# Fitting a helical minibinder to a transglutaminase-like protein

How do you cover an oily patch of protein when charged side chains crowd its edges? Burying nonpolar surface is generally favorable, but stripping water from a charge is costly unless a partner takes the water's place. This largely helical site, on a transglutaminase-like domain-containing protein from Enterobacterales, poses that problem for a 65-residue minibinder.

Target sequence: MTDQASIPVDTPVLALATDAYSSLKNILNDNGTSDTTGTCMFASLLVCEFAHRRGMSAAVRGGNGTDDGGIFNESGGHGHYWCEVSAGEMIFYIDIAAEQFGYPSFIIKNANDVSGWPRYIPGDQVTVDEHVRITLSGGIR

Starting binder: MTREELEKWDDEERRKQVFQYFLMLKNPKEYGIKPEERPDIESVYEMLLEIVIRSMFRNKAERQQ

The predicted pose of the binder on its target:
Amino acid sequence: MTDQASIPVDTPVLALATDAYSSLKNILNDNGTSDTTGTCMFASLLVCEFAHRRGMSAAVRGGNGTDDGGIFNESGGHGHYWCEVSAGEMIFYIDIAAEQFGYPSFIIKNANDVSGWPRYIPGDQVTVDEHVRITLSGGIR
Amino acid sequence: MTREELEKWDDEERRKQVFQYFLMLKNPKEYGIKPEERPDIESVYEMLLEIVIRSMFRNKAERQQ
């Protein structure tokens, strides 16, 4: 295990997260809110769009916080969505909607980093993909 | 509604509307969206999202003039 909290975050991943977070805040501000609570699916899709435009592989991950993945902290598990991006051989989780869990901005974690909180555990990907598809296309296809 | 019409809106209106359209897709009953109206909402959302993201890249480049 070589994952450490002090390992520098890849600069392209940091730039991606920073730009996506700024964009989300602008969108929310123009909707009369400063709080990212309840925006996690939209936020994760936004990160994915920014990643793809930069030629990075990305996917929405998520879980229910009980028996199928989620975000975990000292108080337990919670339902959430985040984005997984590939940067070279490394995999990162980017969460630009982390303020609802008490964090001051966005979070970037190496997917192999199990030290400390929060922890992101991907749930069943078929379920995540279906929830996104139903939201965006209503299951009509 | 056409992409040309959406591109004539100012940036703030498009940013407001892209999230509102997402909420309509996520919670259609709360917004009174009928199933037959959904494809049009999806189309507008997709166009809005693309324009909003593109304008954010354009604005970043302009800050370096």

The binder meets the target with its second and third helices. Each variant is made from the best design so far, the current lead, and compared with it. All structures and binding effects described here are computed, and none has been measured.

## Valine in place of Ile53, glutamate in place of Arg54

With valine in place of Ile53 and glutamate in place of Arg54, the modelled interaction gets much stronger. On the third helix, the smaller valine keeps isoleucine's contacts with target Glu49, Phe50 and Arg53 but gives up Leu46. Binder Arg54 only grazes target Arg53, whereas glutamate forms a salt bridge with it.

Trading a like charge for an opposite one plausibly helps, though neither replacement is tested alone. Elsewhere, binder Val18 and Leu25 reach target Phe42 and Leu136 respectively, while binder Met56 leaves target Ser23 and Ile27. Both replacements are carried forward.

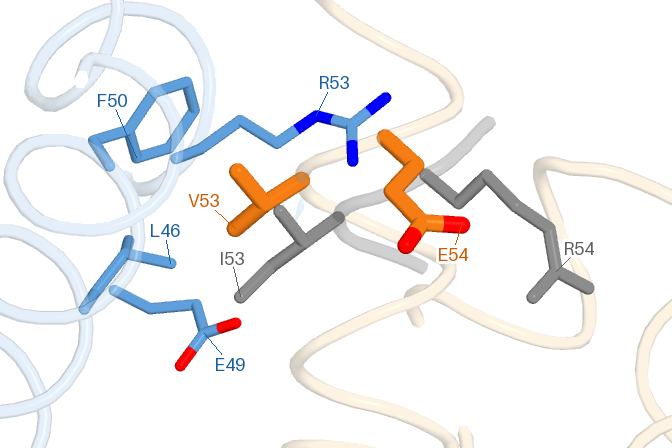
Valine in place of Ile53 and glutamate in place of Arg54, with old side chains gray, new ones orange, and target Leu46, Glu49, Phe50 and Arg53 blue. Here and below, any dashes link polar atoms that lie close in one sampled model; the discussion ignores those that don't recur across predictions.

## Methionine in place of Phe22

Methionine in place of Phe22 is predicted to be severely damaging. From the second helix, phenylalanine nestles against target Met41, Phe42, Thr135 and Leu136; with methionine, the binder cannot be placed reliably. A flexible chain probably fills this space less well than a broad ring. Phe22 stays.

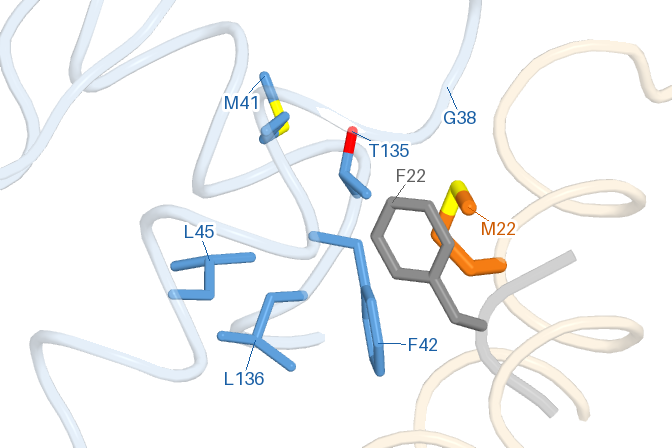
Methionine in place of Phe22, with target Gly38, Met41, Phe42, Leu45, Thr135 and Leu136.

## Phenylalanine in place of Met56

With phenylalanine in place of Met56, predicted affinity increases. Methionine at this third-helix position touches target Asp19 and Phe50, and the ring keeps both while adding Ser22 and Ser23. The binder's neighboring Phe57 also settles against target Phe50 and Arg53. The wider side chain seems to cover this surface better, and the variant becomes the current lead.

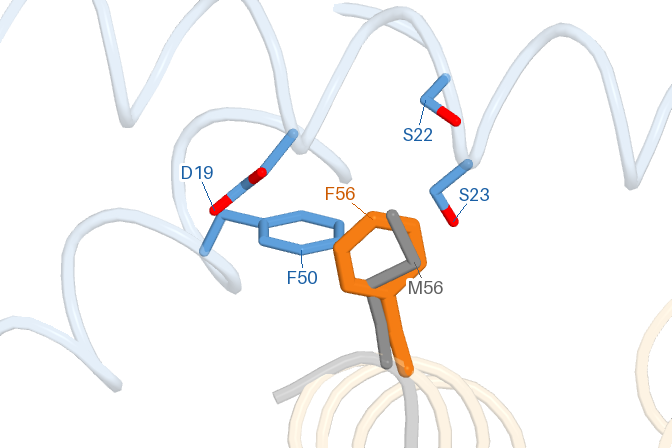
Phenylalanine in place of Met56, beside target Asp19, Ser22, Ser23 and Phe50.

## Leucine in place of Phe19

Leucine in place of Phe19 is predicted to be tolerated. On the second helix, phenylalanine lies against target Ile27, Leu28, Asn31, Thr39 and Phe42. Leucine loses Leu28 and Thr39, suggesting that the remaining contacts suffice. With no clear gain, the lead keeps Phe19.

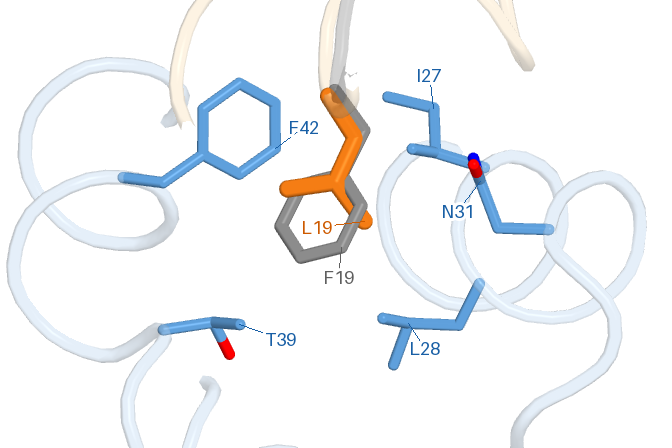
Leucine in place of Phe19, among target Ile27, Leu28, Asn31, Thr39 and Phe42.

## Serine in place of Phe56

Serine in place of Phe56 makes the modelled interaction much weaker. The small polar side chain still touches target Phe50 but loses the ring's contacts with Asp19, Ser22 and Ser23. It appears too short to span this surface, so Phe56 remains.

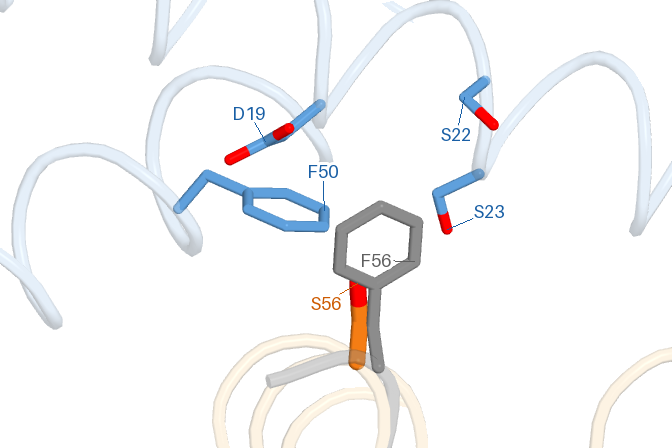
Serine in place of Phe56, with target Asp19, Ser22, Ser23 and Phe50.

## Methionine in place of Lys26

With methionine in place of Lys26, predicted affinity decreases sharply. The second-helix lysine rests against target Thr135, and the variant has no dependable bound structure. Methionine offers similar reach without the charge, so the charged tip may matter, but the contact itself does not explain so large a loss. Lys26 is retained.

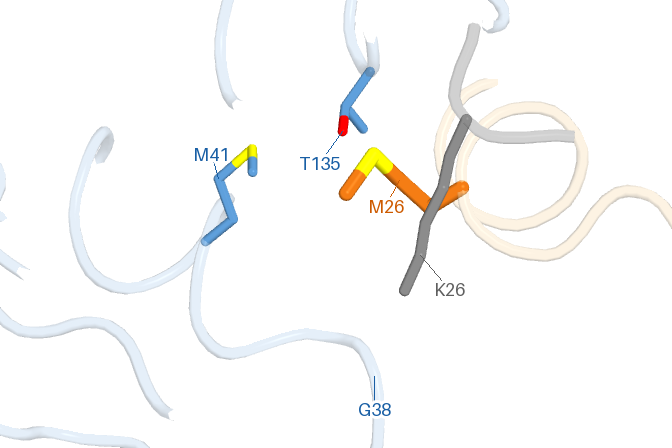
Methionine in place of Lys26, near target Gly38, Met41 and Thr135.

## Tryptophan in place of Arg15, tyrosine in place of Phe56

Together, tryptophan in place of Arg15 and tyrosine in place of Phe56 are predicted to be highly damaging. In the lead, second-helix Arg15 lies along target Asn26, Ile27 and Asp30, forming a salt bridge to Asp30 and a backbone hydrogen bond to Asn31.

The variant docks differently. Its tryptophan meets target Phe42, Leu45 and Leu46, while its tyrosine leaves the Phe56 site for a patch including target Leu45, Cys48, His52 and Val60. Losing the salt bridge or adding bulk could drive the shift, but neither replacement can be singled out. Neither is kept.

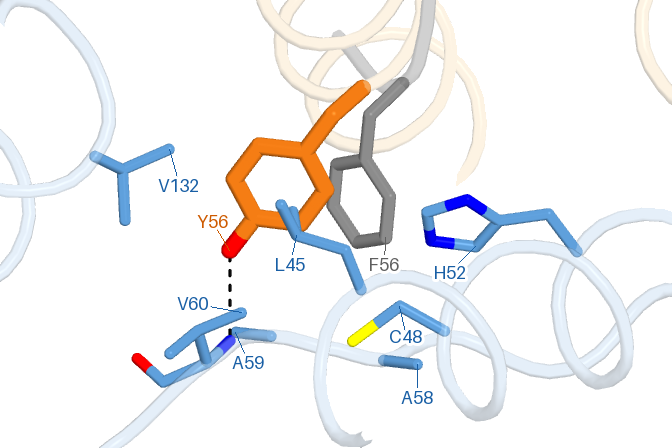
Tyrosine in place of Phe56, with the old binder laid onto the new pose beside target Leu45, Cys48, His52, Ala58, Ala59, Val60 and Val132.

## Arginine in place of Lys16

Arginine in place of Lys16 leaves predicted affinity about the same. This second-helix position keeps its backbone hydrogen bond to target Asn31 but loses lysine's contact with Asp30. Another long, positive side chain seems an adequate substitute, though the lead stays with lysine.

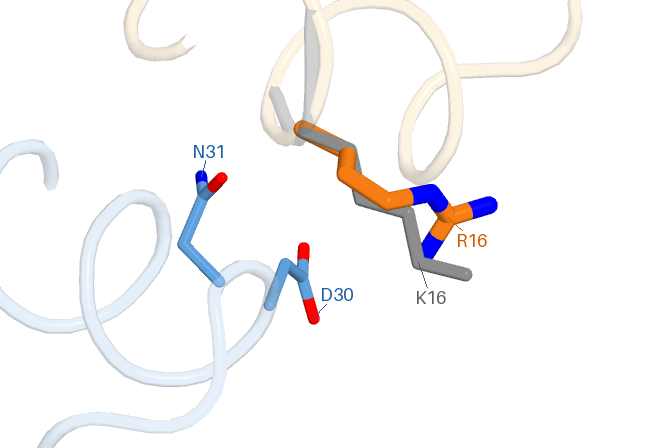
Arginine in place of Lys16, next to target Asp30 and Asn31.

## Arginine in place of Glu12

With arginine in place of Glu12, the modelled interaction is essentially unchanged. Glutamate on the second helix sits against the similarly charged target Asp30, and arginine turns that pairing into a salt bridge. Surrounding water may screen these charges enough to blunt the benefit. The replacement is not adopted.

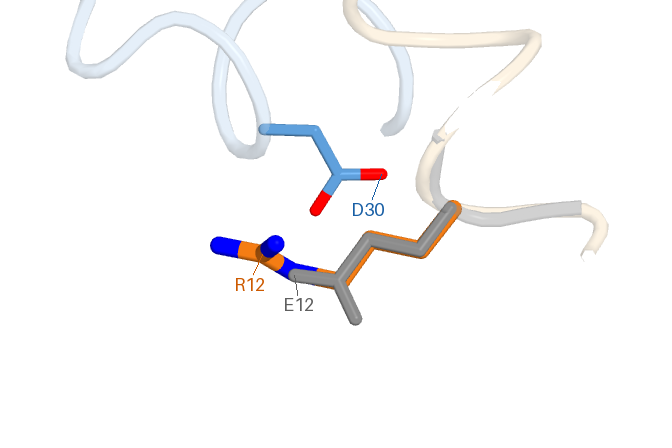
Arginine in place of Glu12, alongside target Asp30.

## Glutamine in place of Leu25, tyrosine in place of Arg38

Combining glutamine in place of Leu25 with tyrosine in place of Arg38 greatly decreases predicted affinity. In the lead, Leu25 touches target Leu136, while third-helix Arg38 hydrogen-bonds to the backbone of target Thr135, Leu136 and Ser137.

The variant's placement is uncertain. Glutamine is more polar than leucine, and tyrosine lacks arginine's array of hydrogen-bond donors, so either could be responsible. Both are set aside.

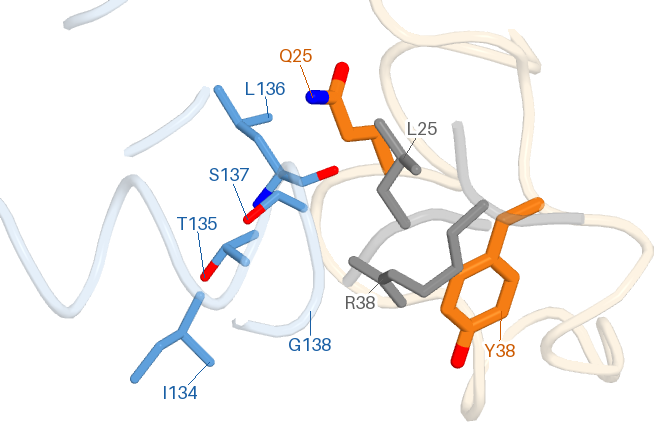
Glutamine in place of Leu25 and tyrosine in place of Arg38, laid onto the earlier design's pose beside target Ile134 through Gly138.

## Leucine in place of both Val18 and Phe22

With leucine in place of both Val18 and Phe22, the modelled interaction gets far weaker. Each leucine touches only target Phe42: position 18 loses target Ile27, and position 22 loses target Met41, Thr135 and Leu136. Binder Lys16 also loses its hydrogen bond to target Asn31, and binder Phe19 parts from target Phe42. The pair seems to loosen the seating of the second helix, and the lead is unchanged.

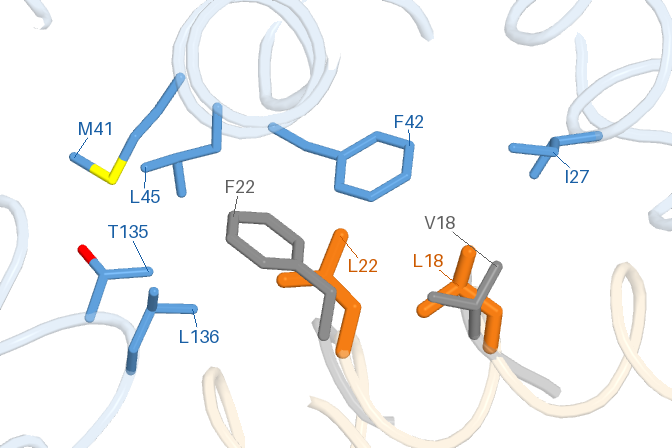
Leucine in place of Val18 and Phe22, with target Ile27, Met41, Phe42, Leu45, Thr135 and Leu136.

## Leucine in place of Glu42

Leucine in place of Glu42 is predicted to be neutral. The third-helix glutamate leans on target Leu136 and Ser137, which leucine only brushes. That contact apparently contributes little, and the lead keeps Glu42.

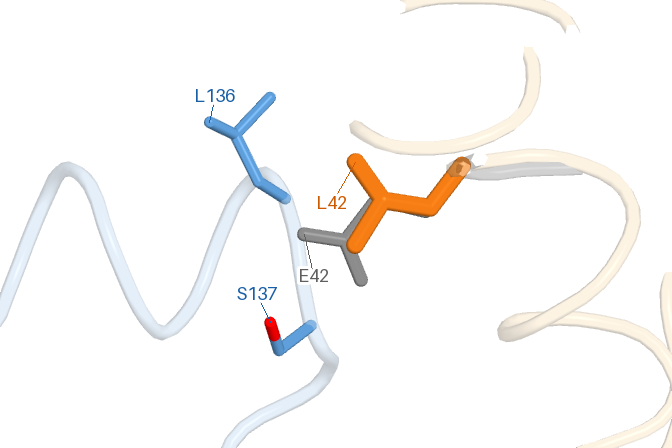
Leucine in place of Glu42, near target Leu136 and Ser137.

## Glutamate in place of Asp40, histidine in place of Phe56

Glutamate in place of Asp40 and histidine in place of Phe56 are predicted to be tolerated together. Neither acid at binder position 40 makes lasting contact with the target. Histidine loses target Ser22 and Ser23, keeps Asp19 and Phe50, and adds a hydrogen bond to Asp19. That bond may compensate for the reduced coverage. Neither replacement is carried forward.

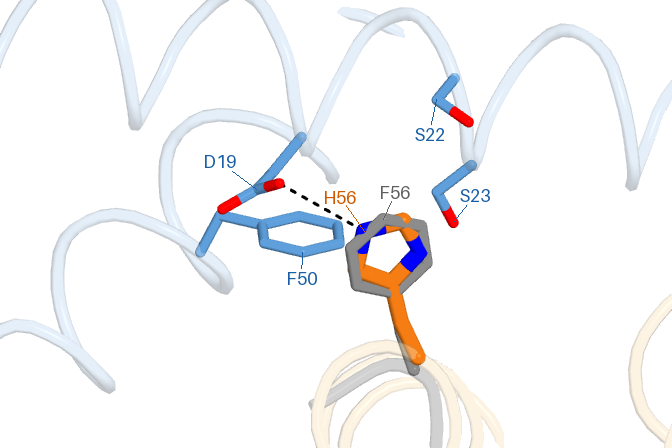
Histidine in place of Phe56, with target Asp19, Ser22, Ser23 and Phe50.

## Tryptophan in place of Val18, arginine in place of Val53

With tryptophan in place of Val18 and arginine in place of Val53, predicted affinity decreases steeply. Binder Val18 fits against target Ile27 and Phe42, and binder Val53 against target Glu49, Phe50 and Arg53. No trustworthy complex emerges for the variant. Either larger side chain could crowd the interface, and the new arginine might repel the target's Arg53. Both valines stay.

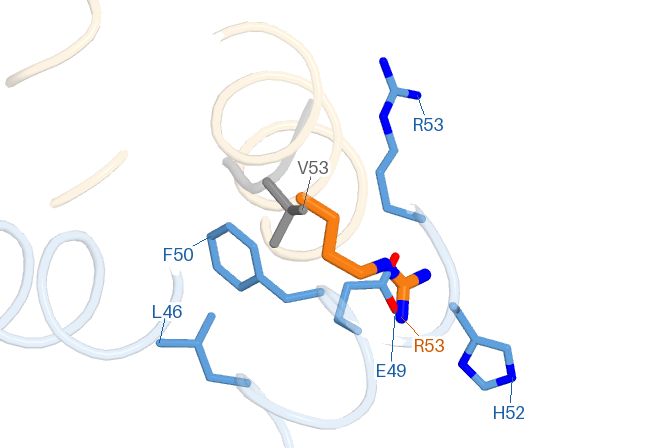
Arginine in place of Val53, laid onto the earlier design's pose beside target Leu46, Glu49, Phe50, His52 and Arg53.

## Leucine in place of Lys16

Leucine in place of Lys16 is predicted to be very damaging. Lysine sits by target Asp30 and Asn31, whereas the leucine variant finds no convincing binding position. Since arginine is tolerated, this spot probably favors a positive or at least polar side chain near the target's acid. Lys16 remains.

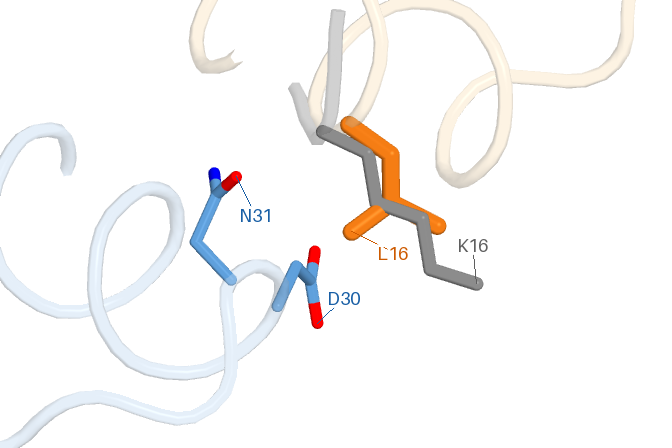
Leucine in place of Lys16, laid onto the earlier design's pose near target Asp30 and Asn31.

## Leucine in place of Phe22, aspartate in place of Glu50

Pairing leucine in place of Phe22 with aspartate in place of Glu50 makes the modelled interaction much weaker. Leucine again keeps only target Phe42. On the third helix, aspartate remains near the like charge of target Glu49 but gains a salt bridge to target Arg53.

The missing ring is a likely cause, given the other results at position 22, although aspartate is not tested separately. The pair is dropped.

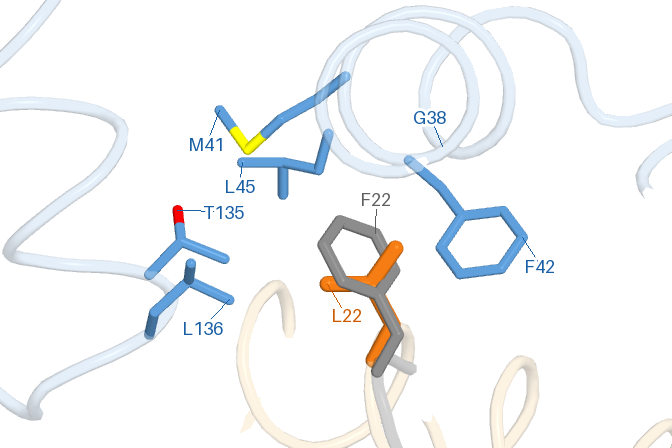
Leucine in place of Phe22, among target Gly38, Met41, Phe42, Leu45, Thr135 and Leu136.

## Leucine in place of Glu42, histidine in place of Phe56

With leucine in place of Glu42 and histidine in place of Phe56, predicted affinity holds steady. Leucine again only skims target Leu136 and Ser137, while histidine trades contact with target Ser22 and Ser23 for a hydrogen bond to Asp19. Because Leu42 is neutral alone, this supports histidine as a workable alternative to phenylalanine. The lead does not change.

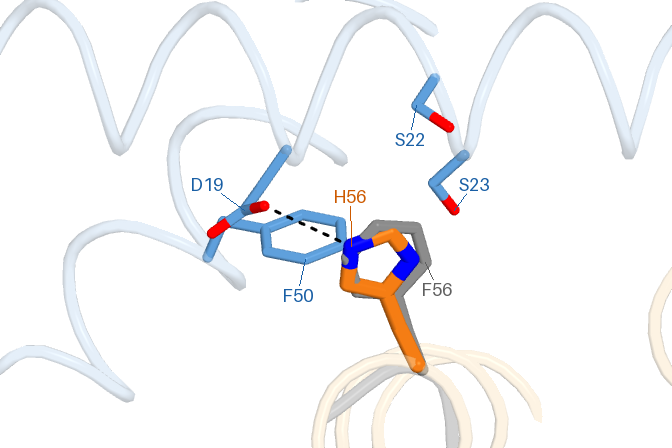
Histidine in place of Phe56, beside target Asp19, Ser22, Ser23 and Phe50.

## Tyrosine in place of Glu50

Tyrosine in place of Glu50 is predicted to be strongly damaging. It removes a negative charge near target Glu49, yet leaves the binder without a reliable docked arrangement. The ring may be too bulky, but the contacts do not settle the cause. Glu50 stays.

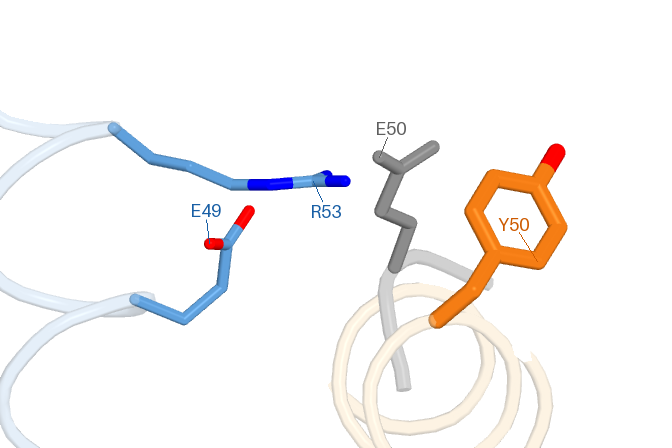
Tyrosine in place of Glu50, with target Glu49 and Arg53.

## The resulting design

The best design overall carries valine in place of Ile53, glutamate in place of Arg54 and phenylalanine in place of Met56. Its modelled interaction is much stronger than that of the starting binder, and its interface is predicted with confidence.

Final binder: MTREELEKWDDEERRKQVFQYFLMLKNPKEYGIKPEERPDIESVYEMLLEIVVESFFRNKAERQQ

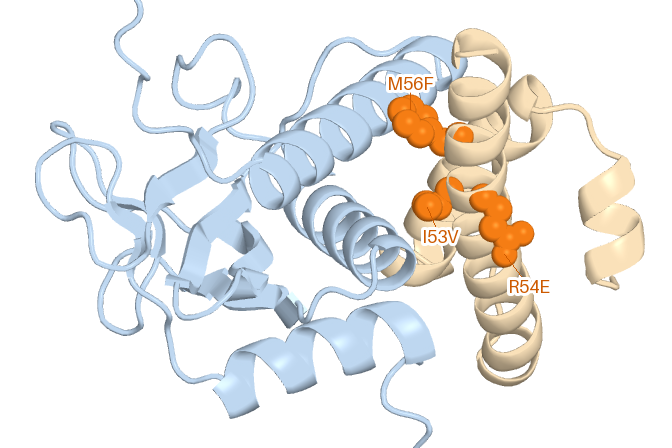
The whole final complex, with the target pale blue, the binder pale orange and the side chains that differ from the start as orange spheres.

## What this target wants from a binder

The predictions favor a closely fitted nonpolar center. Binder Phe22 spans target Met41, Phe42, Thr135 and Leu136, and every variant lacking it fares much worse, whereas binder position 19 accepts phenylalanine or leucine. Compact valines suit positions 18 and 53, though the evidence comes from paired replacements. At position 56, phenylalanine or histidine reaches from target Asp19 to Phe50.

Around that center, the predictions favor lysine or arginine at binder position 16 and lysine at 26. Paired replacements also support keeping binder Arg15 by target Asp30, binder Arg38 against the backbone around target Leu136, and binder Glu54 near target Arg53, although that last pairing is a simple contact in the final model. Binder positions 12 and 42 accept the alternatives tried.

The choices predicted to be worth avoiding are removing the ring at 22, serine at 56, leucine at 16, methionine at 26 and tyrosine at 50. Every variant introducing tryptophan or tyrosine also does poorly, mostly alongside another replacement, and a new salt bridge alone is no guarantee of higher predicted affinity.